# Fitting a nanobody to a PIN domain nuclease

Exposed backbone needs hydrogen-bond partners, while hydrophobic side chains need close cover. This site on a PIN domain nuclease, a toxin-antitoxin component from the Bacteroidota/Chlorobiota group, confronted a nanobody with both demands side by side. All structures and outcomes here reflect a computational model's picture of the interface, not laboratory measurement.

Target: MPFLLDTHTFIWFINGDPNLPKGVIKEIQSLKNQCFISIASIWEIAIKSKLGKLSFSGGFDKLEEFLTENQIEILPITFNHIQTLNELDFQHRDPFDRILIAQGISEKITILTMDQNFKLYNVTVLW

Starting nanobody: EVQLVESGGGLVQAGGSLRLSCVASGIIVSLNFMAWYRQPPGNERDWVATIVRETVFYADSVKGRFTVSRDNAKNTLYLQMNSLEPEDTATYYCWDVTNQIWGQGTLVTVSS

Structure prediction before any mutation:
């Protein structure tokens, strides 16, 4: 089953954060699932790292190896994703969340997120 | 049932070193997703480091001074702590992220 991790879920996965539910960890680690991280989430992480807002800012260079080891693929942004984004209602304004939602709708991928605002859109959410 | 037991804590002078061990017992597949956390006196638990398979991430405050390693044959996770500072004083916990199990903790006190 394909899953798209939102940025916060991915950061919690890296930190081994106790707030990350056991069920979500099980889905991310299952060989039956294909997990993705958006290139937009990587961009958001790079911004937060430069701003000193990440506890592992010195670990950015390790992300590509980490993704490979954990079989997490980078999901690029396509024109179709932007067309879907352009049609989204403004229920909230976070540009990184909005592109993730558009990718989830367009690719028919379930998003792993605790963010209740994602439920306002026609996208499947798991937490 | 999985249990985690930390050891190796104690009193050490600033600039010194300690090696913490976390021994896993019970039904355990691997130590593939483990973390070290610490709780300074009177404060919340702070993230120290995570190991996921072969990749290790460190908090900025410990990077370059602390090293995580693993011995799967002994079901043991290690935290090598060098160049210790008084700010490193805390109870250190290992955390099995997959099974969501905390160890009991081991106290590290770094004196000036």
């Amino acid at each position: 089953m394909p899953f798209l991790l939102d940025t916060h879920t991915f950061i919690w996965f890296i930190n081994g954060d106790p707030n990350l539910p056991k069920g979500v960890i099980k889905e991310i680690q299952s060989l039956k699932n294909q997990c993705f991280i958006s290139i937009a989430s990587i961009w958001e992480i790079a911004i937060k790292s430069k701003l000193g807002k990440l506890s592992f800012s010195g670990g950015f260079d390790k992300l590509e190896e980490f993704l490979t080891e954990n079989q997490i693929e980078i999901l690029p942004i396509t024109f179709n994703h932007i067309q879907t984004l352009n049609e989204l209602d403004f229920q909230h304004r976070d540009p990184f969340d909005r592109i993730l939602i558009a990718q989830g709708i367009s690719e028919k991928i379930t998003i792993l997120t605790m963010d209740q605002n994602f439920k306002l859109y026609n996208v499947t959410v798991l937490w | 049932e999985v249990q985690l037991v930390e050891s190796g804590g104690g009193l050490v002078q600033a600039g010194g070193s300690l090696r913490l061990s976390c021994v896993a017992s019970g039904i355990i597949v691997s130590l593939n997703f483990m973390a070290w956390y610490r709780q300074p006196p009177g404060n919340e638990r702070d993230w120290v480091a995570t190991i996921v398979r072969e990749t290790v991430f460190y908090a900025d405050s410990v990077k370059g001074r602390f090293t995580v390693s693993r011995d799967n044959a002994k079901n043991t996770l290690y935290l090598q702590m060098n160049s210790l500072e008084p700010e490193d004083t805390a109870t250190y916990y290992c955390w099995d992220v997959t099974n969501q199990i905390w160890g009991q903790g081991t106290l590290v006190t770094v004196s000036s």

Numbering runs sequentially along each chain and follows no antibody scheme. Every mutation was made in the binder, on the working design, meaning the best one so far.

## Val56Glu and Phe57Gly

In CDR2, Phe57 nestled among target Ile14, Phe56, Gly59, Lys62, Leu63 and Phe66, while the Val56 backbone hydrogen-bonded to target Lys62. Predicted affinity was far lower for this mutant, and no reliable complex emerged. Emptying a hydrophobic patch was a likely cause, although the added charge may have contributed.

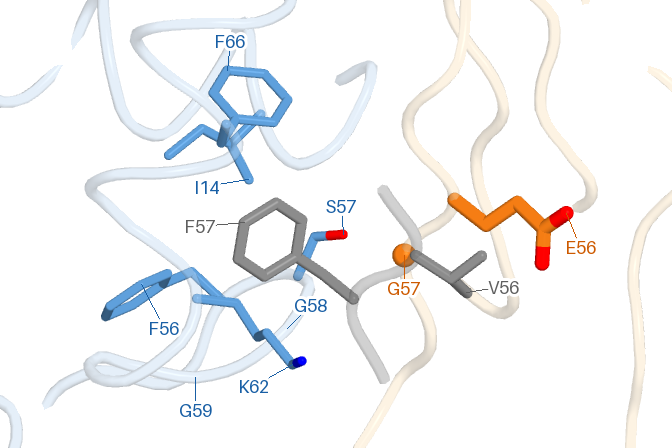
Phe57Gly and Val56Glu near target Phe56, Lys62 and Phe66, with old side chains gray, new ones orange and target residues blue. Only one of the repeated predictions is pictured each time, with dashes for its possible hydrogen bonds; a bond that most other predictions lack is treated as absent in the text.

## Phe33Pro and Val56Ile

Phe33 in CDR1 lay against target Phe13, Gly16 and Ile25, and Val56 bonded to target Lys62. Computed binding went down sharply. Ile56 kept its backbone bond, but Pro33 only grazed target Gln29, suggesting that the missing ring was the main cost.

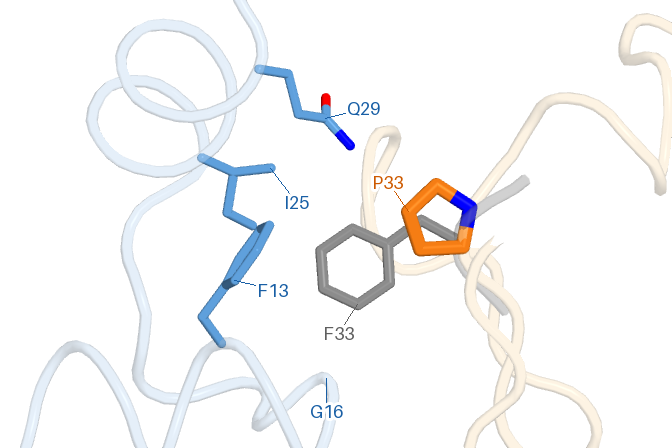
Phe33Pro beside target Phe13, Gly16, Ile25 and Gln29.

## Phe33Tyr and Val52Ser

Phe33 covered target Phe13, and Val52 in CDR2 touched target Phe66. The mutant scored above the start and became the working design. Tyr33 hydrogen-bonded to the backbone of target Phe13 and Ile14, while Ser52 bonded to target Glu69 and Asn70. Both hydroxyls plausibly helped by satisfying polar groups bordering the hydrophobic surface.

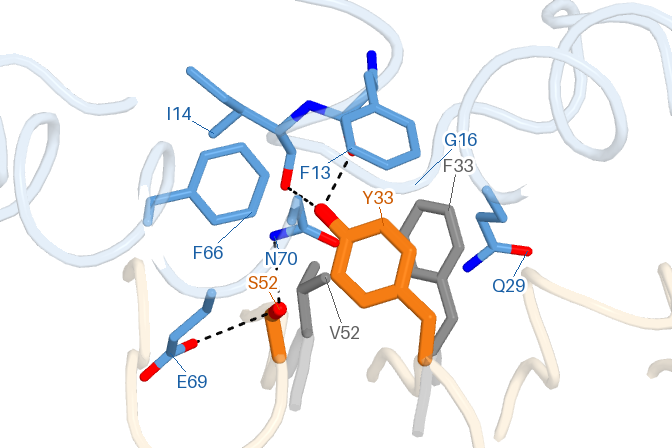
Phe33Tyr and Val52Ser with target Phe13, Ile14, Glu69 and Asn70.

## Tyr33Arg and Thr98Ile

Tyr33 rested on target Phe13 and Phe66, and Thr98 in CDR3 hydrogen-bonded to target Gln29. These mutations were predicted to diminish binding greatly. The binder could not be placed reliably, perhaps because a charge now faced hydrophobic surface and isoleucine offered no hydroxyl.

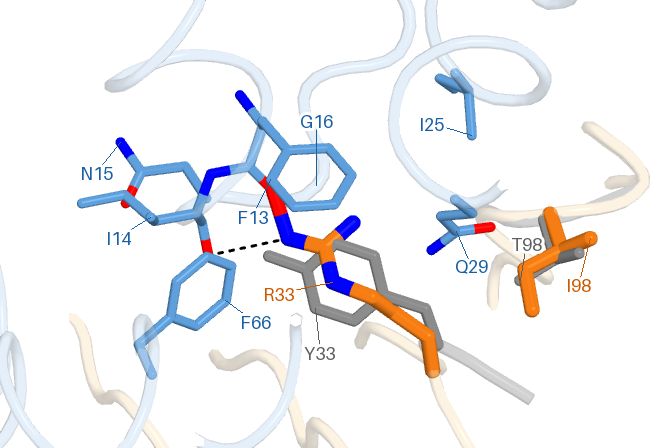
Tyr33Arg and Thr98Ile near target Phe13, Gln29 and Phe66.

## Tyr33Lys and Val56Ile

Tyr33 combined ring packing with bonds to target backbone, while Val56 met target Lys62 through its main chain. Predicted affinity was much lower, and the complex was uncertain. Lysine probably could not replace the broad, flat face of tyrosine.

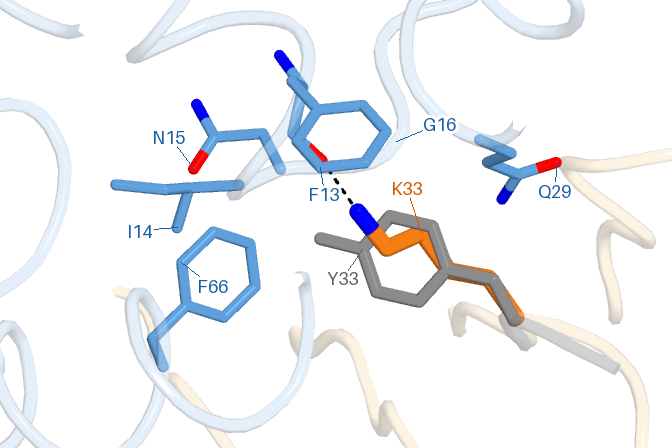
Tyr33Lys beside target Phe13, Ile14 and Phe66.

## Thr50Met and Val97Ser

Thr50 in CDR2 hydrogen-bonded to the backbone of target Ile14 and Asn15, and Val97 in CDR3 covered target Gly16. The pair scored far below the working design, with no dependable binding orientation. Methionine is longer than threonine and lacks its hydroxyl, while serine offers less packing surface than valine, so either could have hurt.

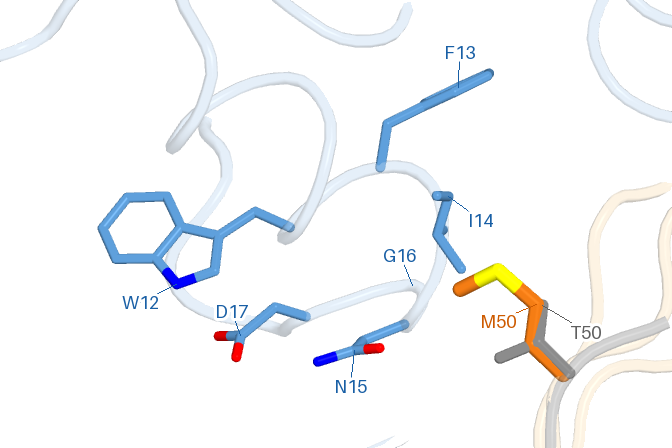
Thr50Met overlaid on the earlier design's pose, near target Ile14 and Asn15.

## Arg53Gln and Gln100Trp

Arg53 in CDR2 leaned on target Glu69. Gln100 in CDR3 bonded to the backbone of target Leu20 and touched target Lys22 and Ile25. Computed binding went down steeply, leaving no trustworthy contacts. Tryptophan may have been too bulky to reproduce the backbone bond, and removing a positive charge near glutamate may have added to the cost.

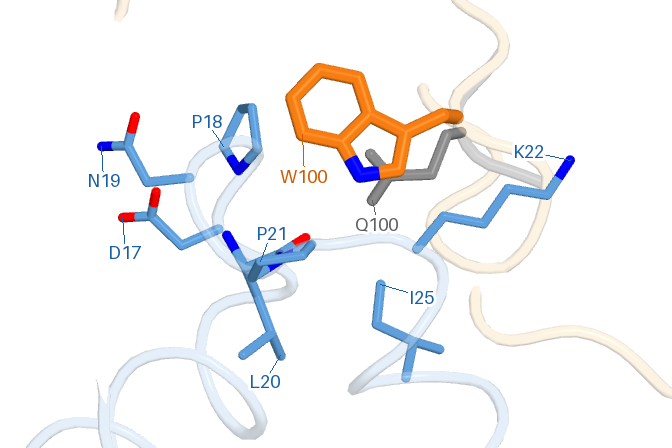
Gln100Trp overlaid on the earlier design's pose, near target Leu20, Lys22 and Ile25.

## Tyr33Trp and Ser52Val

Tyr33 bonded to target Phe13 and Ile14, and Ser52 to target Glu69 and Asn70. Predicted affinity was lower. Trp33 kept the Phe13 bond and reached target Leu20, Ile25 and Gln29, while Val52 lay on target Phe13 and Phe66. The extra packing apparently did not repay the lost hydrogen bonds.

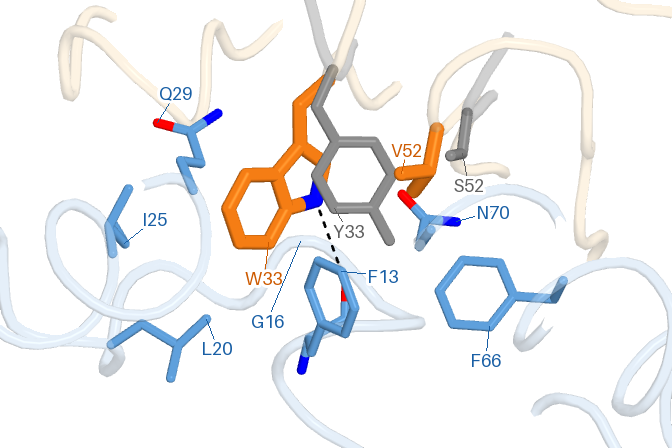
Tyr33Trp and Ser52Val among target Phe13, Ile25, Phe66 and Asn70.

## Thr50Val, Arg53Tyr and Gln100Ile

Thr50 and Gln100 both bonded to target backbone, and Arg53 touched target Glu69. This mutant scored far below the working design and gave no credible complex. Valine resembles threonine in shape, but neither its side chain nor isoleucine's can hydrogen-bond, which may have left target backbone groups unsatisfied.

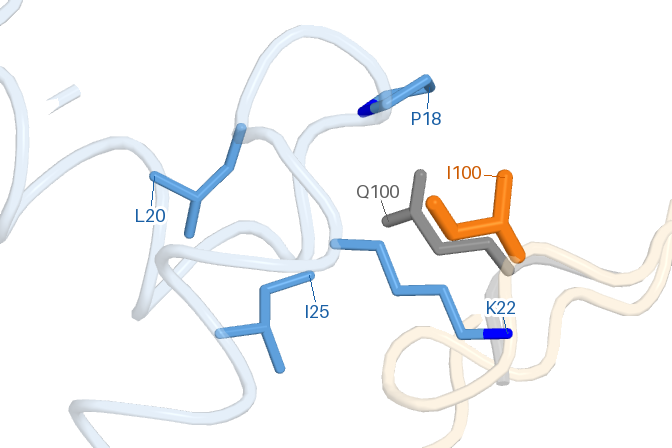
Gln100Ile overlaid on the earlier design's pose, beside target Leu20 and Lys22.

## Ser52His and Phe57Trp

Ser52 and Phe57 both contacted Phe66 on a target helix. Enlarging them was predicted to diminish binding severely. The binder's placement became uncertain, possibly because two larger side chains crowded that helix.

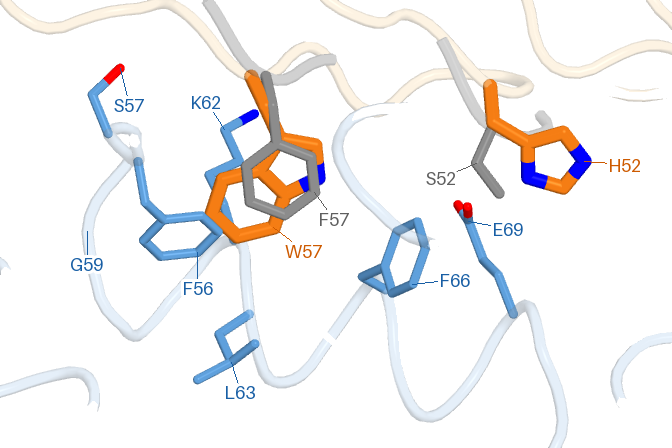
Phe57Trp and Ser52His near target Phe56, Phe66 and Glu69.

## Ser52Leu, Glu54Arg and Val56Ile

Ser52 bonded to target Glu69 and Asn70, while the backbones of Glu54 and Val56 bonded to target Glu69 and Lys62, respectively. Computed binding went down. Leu52 packed against target Phe13, Phe66 and Asn70, Arg54 merely brushed target Glu69, and Ile56 kept its bond. Trading polar contacts for bulk again seemed unfavorable.

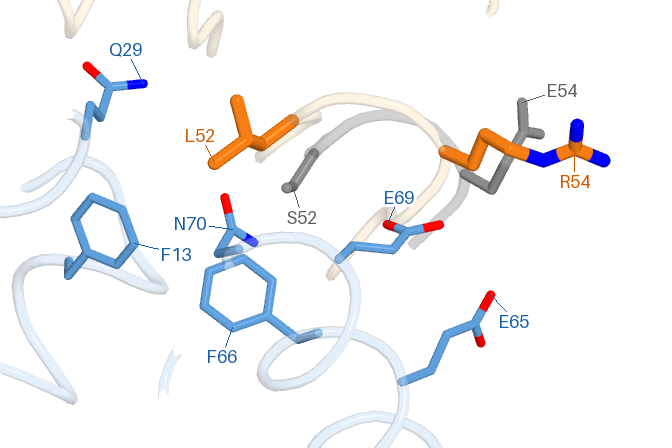
Ser52Leu and Glu54Arg with target Phe13, Phe66, Glu69 and Asn70.

## Leu31Met and Phe57Met

Leu31 in CDR1 had no persistent target contact, whereas Phe57 filled the patch around target Ile14, Phe56 and Phe66. Predicted affinity was higher, and both mutations were carried forward. Met31 remained without a steady partner, and Met57 covered much of the same patch. Binder Tyr33 shifted toward target Gly16 and Ile25, losing its bond to target Ile14, and Ser52 lost its bond to target Glu69. Flexible methionine may have fitted more comfortably, but the contacts did not clearly explain the gain.

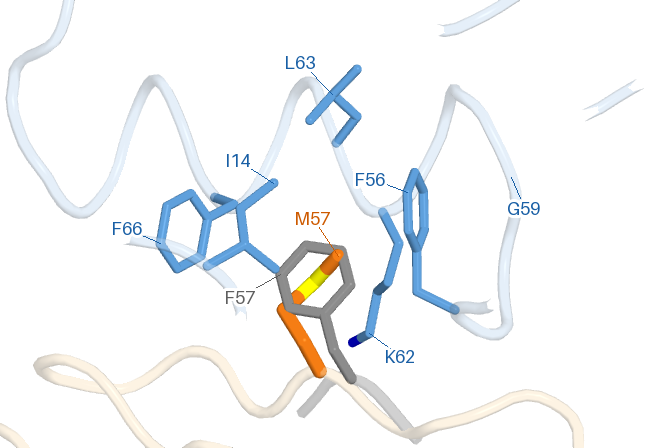
Phe57Met among target Ile14, Phe56, Lys62 and Phe66.

## Glu54Ser, Ala59Gln and Thr98Ser

Glu54 now only skimmed target Glu69, Ala59 in CDR2 grazed target Ser55 and Phe56, and Thr98 bonded to target Gln29. Together the mutations were predicted to boost binding, so all three joined the working design. Ser54 hydrogen-bonded to target Glu69, Ser98 kept the Gln29 bond, and Gln59 made little contact. Replacing a like charge beside Glu69 with a hydrogen-bond donor was a plausible reason, though that mutation was never tested alone.

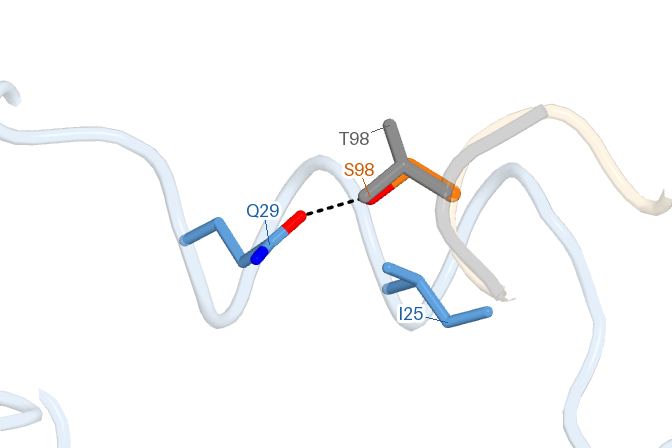
Thr98Ser beside target Ile25 and Gln29.

## Tyr33Gln, Ser52Thr and Met57Ile

Tyr33 covered target Phe13, Gly16 and Ile25, Ser52 bonded to target Asn70, and Met57 spanned the hydrophobic patch. The mutant scored below the working design. Gln33 retained only target Phe13, Thr52 switched its bond to target Glu69, and Ile57 no longer reached target Gly59 or Lys62. Thinner packing probably accounted for the decline.

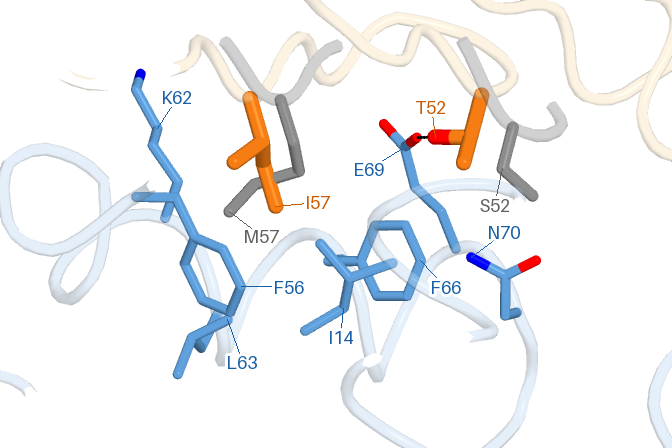
Met57Ile and Ser52Thr near target Ile14, Phe56, Phe66 and Glu69.

## Ala35Ile, Arg53Asn and Ser98Val

Ala35 in CDR1 lightly touched target Asn15, Arg53 bonded to the backbone of target Glu69, and Ser98 to target Gln29. Predicted affinity was far lower, with no reliable placement. Crowding at position 35 and lost hydrogen bonds at the other two were all possible causes.

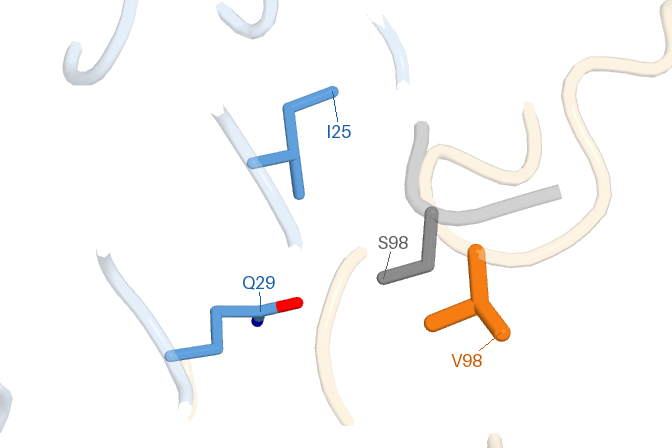
Ser98Val overlaid on the earlier design's pose, near target Ile25 and Gln29.

## Met57Phe and Ser98Thr

Met57 occupied the hydrophobic patch, and Ser98 bonded to target Gln29. With both starting residues restored, computed binding went down. Phe57 added target Leu63, but Thr98 made no bond to Gln29, and binder Thr50 lost its hold on target Ile14. The bulkier pair may have displaced neighboring contacts.

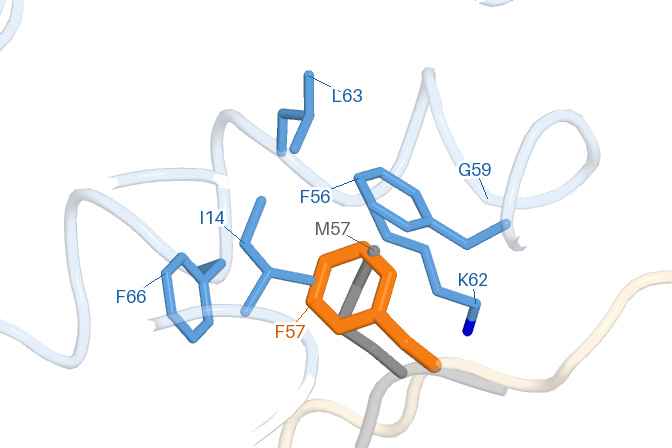
Met57Phe among target Ile14, Phe56, Leu63 and Phe66.

## Ala35His, Ser54Arg and Gln100Tyr

Ala35 sat close to target Asn15, Ser54 bonded to target Glu69, and Gln100 to the backbone of target Leu20. This combination was predicted to diminish binding greatly, and no convincing complex emerged. All three side chains grew, so crowding was a reasonable suspicion.

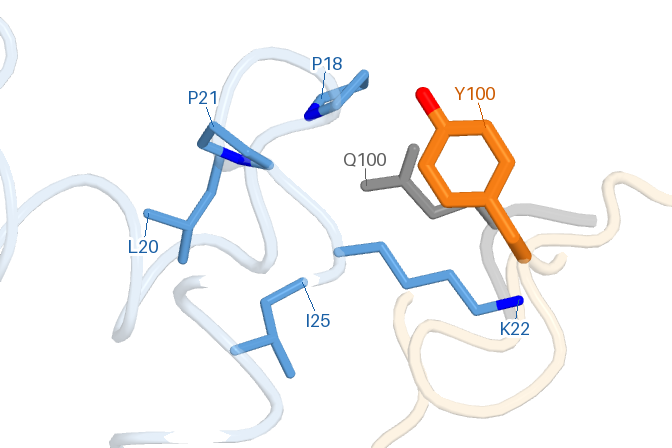
Gln100Tyr overlaid on the earlier design's pose, near target Leu20, Lys22 and Ile25.

## The final design and what the target wants

The best design carried Leu31Met, Phe33Tyr, Val52Ser, Glu54Ser, Phe57Met, Ala59Gln and Thr98Ser. Its predicted affinity was far higher than that of the start, and its interface was modelled with confidence.

Final nanobody: EVQLVESGGGLVQAGGSLRLSCVASGIIVSMNYMAWYRQPPGNERDWVATISRSTVMYQDSVKGRFTVSRDNAKNTLYLQMNSLEPEDTATYYCWDVSNQIWGQGTLVTVSS

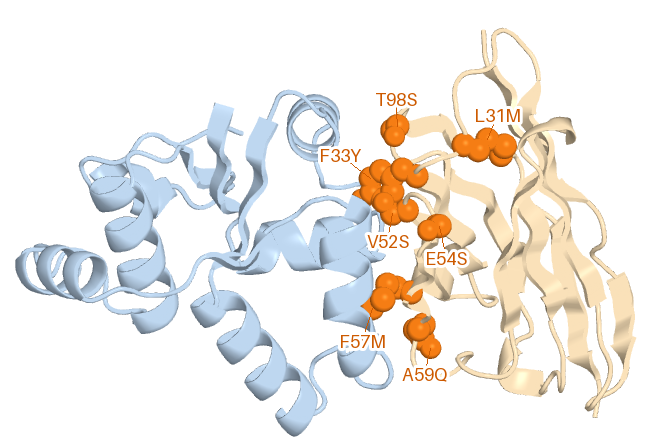
The final complex, with the target pale blue, the binder pale orange and side chains that differ from the start as orange spheres.

The predictions favored hydrophobic cover bordered by compact hydrogen-bonding groups. Binder position 33 did best with tyrosine, which both packed on target Phe13 and bonded to its backbone. Position 57 did best with methionine across target Ile14, Phe56 and Phe66. Serines at 52, 54 and 98 suited target Asn70, Glu69 and Gln29, respectively, while binder Thr50 and Gln100 satisfied exposed backbone. Binder Tyr37, Trp47, Asp60, Trp95 and Trp102 also engaged the target's loops but were never varied.

The predictions disfavored mutants that removed the ring at 33, put glycine or tryptophan at 57, enlarged 35 or 52, or placed hydrophobic side chains at 50, 98 or 100. Because mutations always came in groups, each single-position preference remained an inference.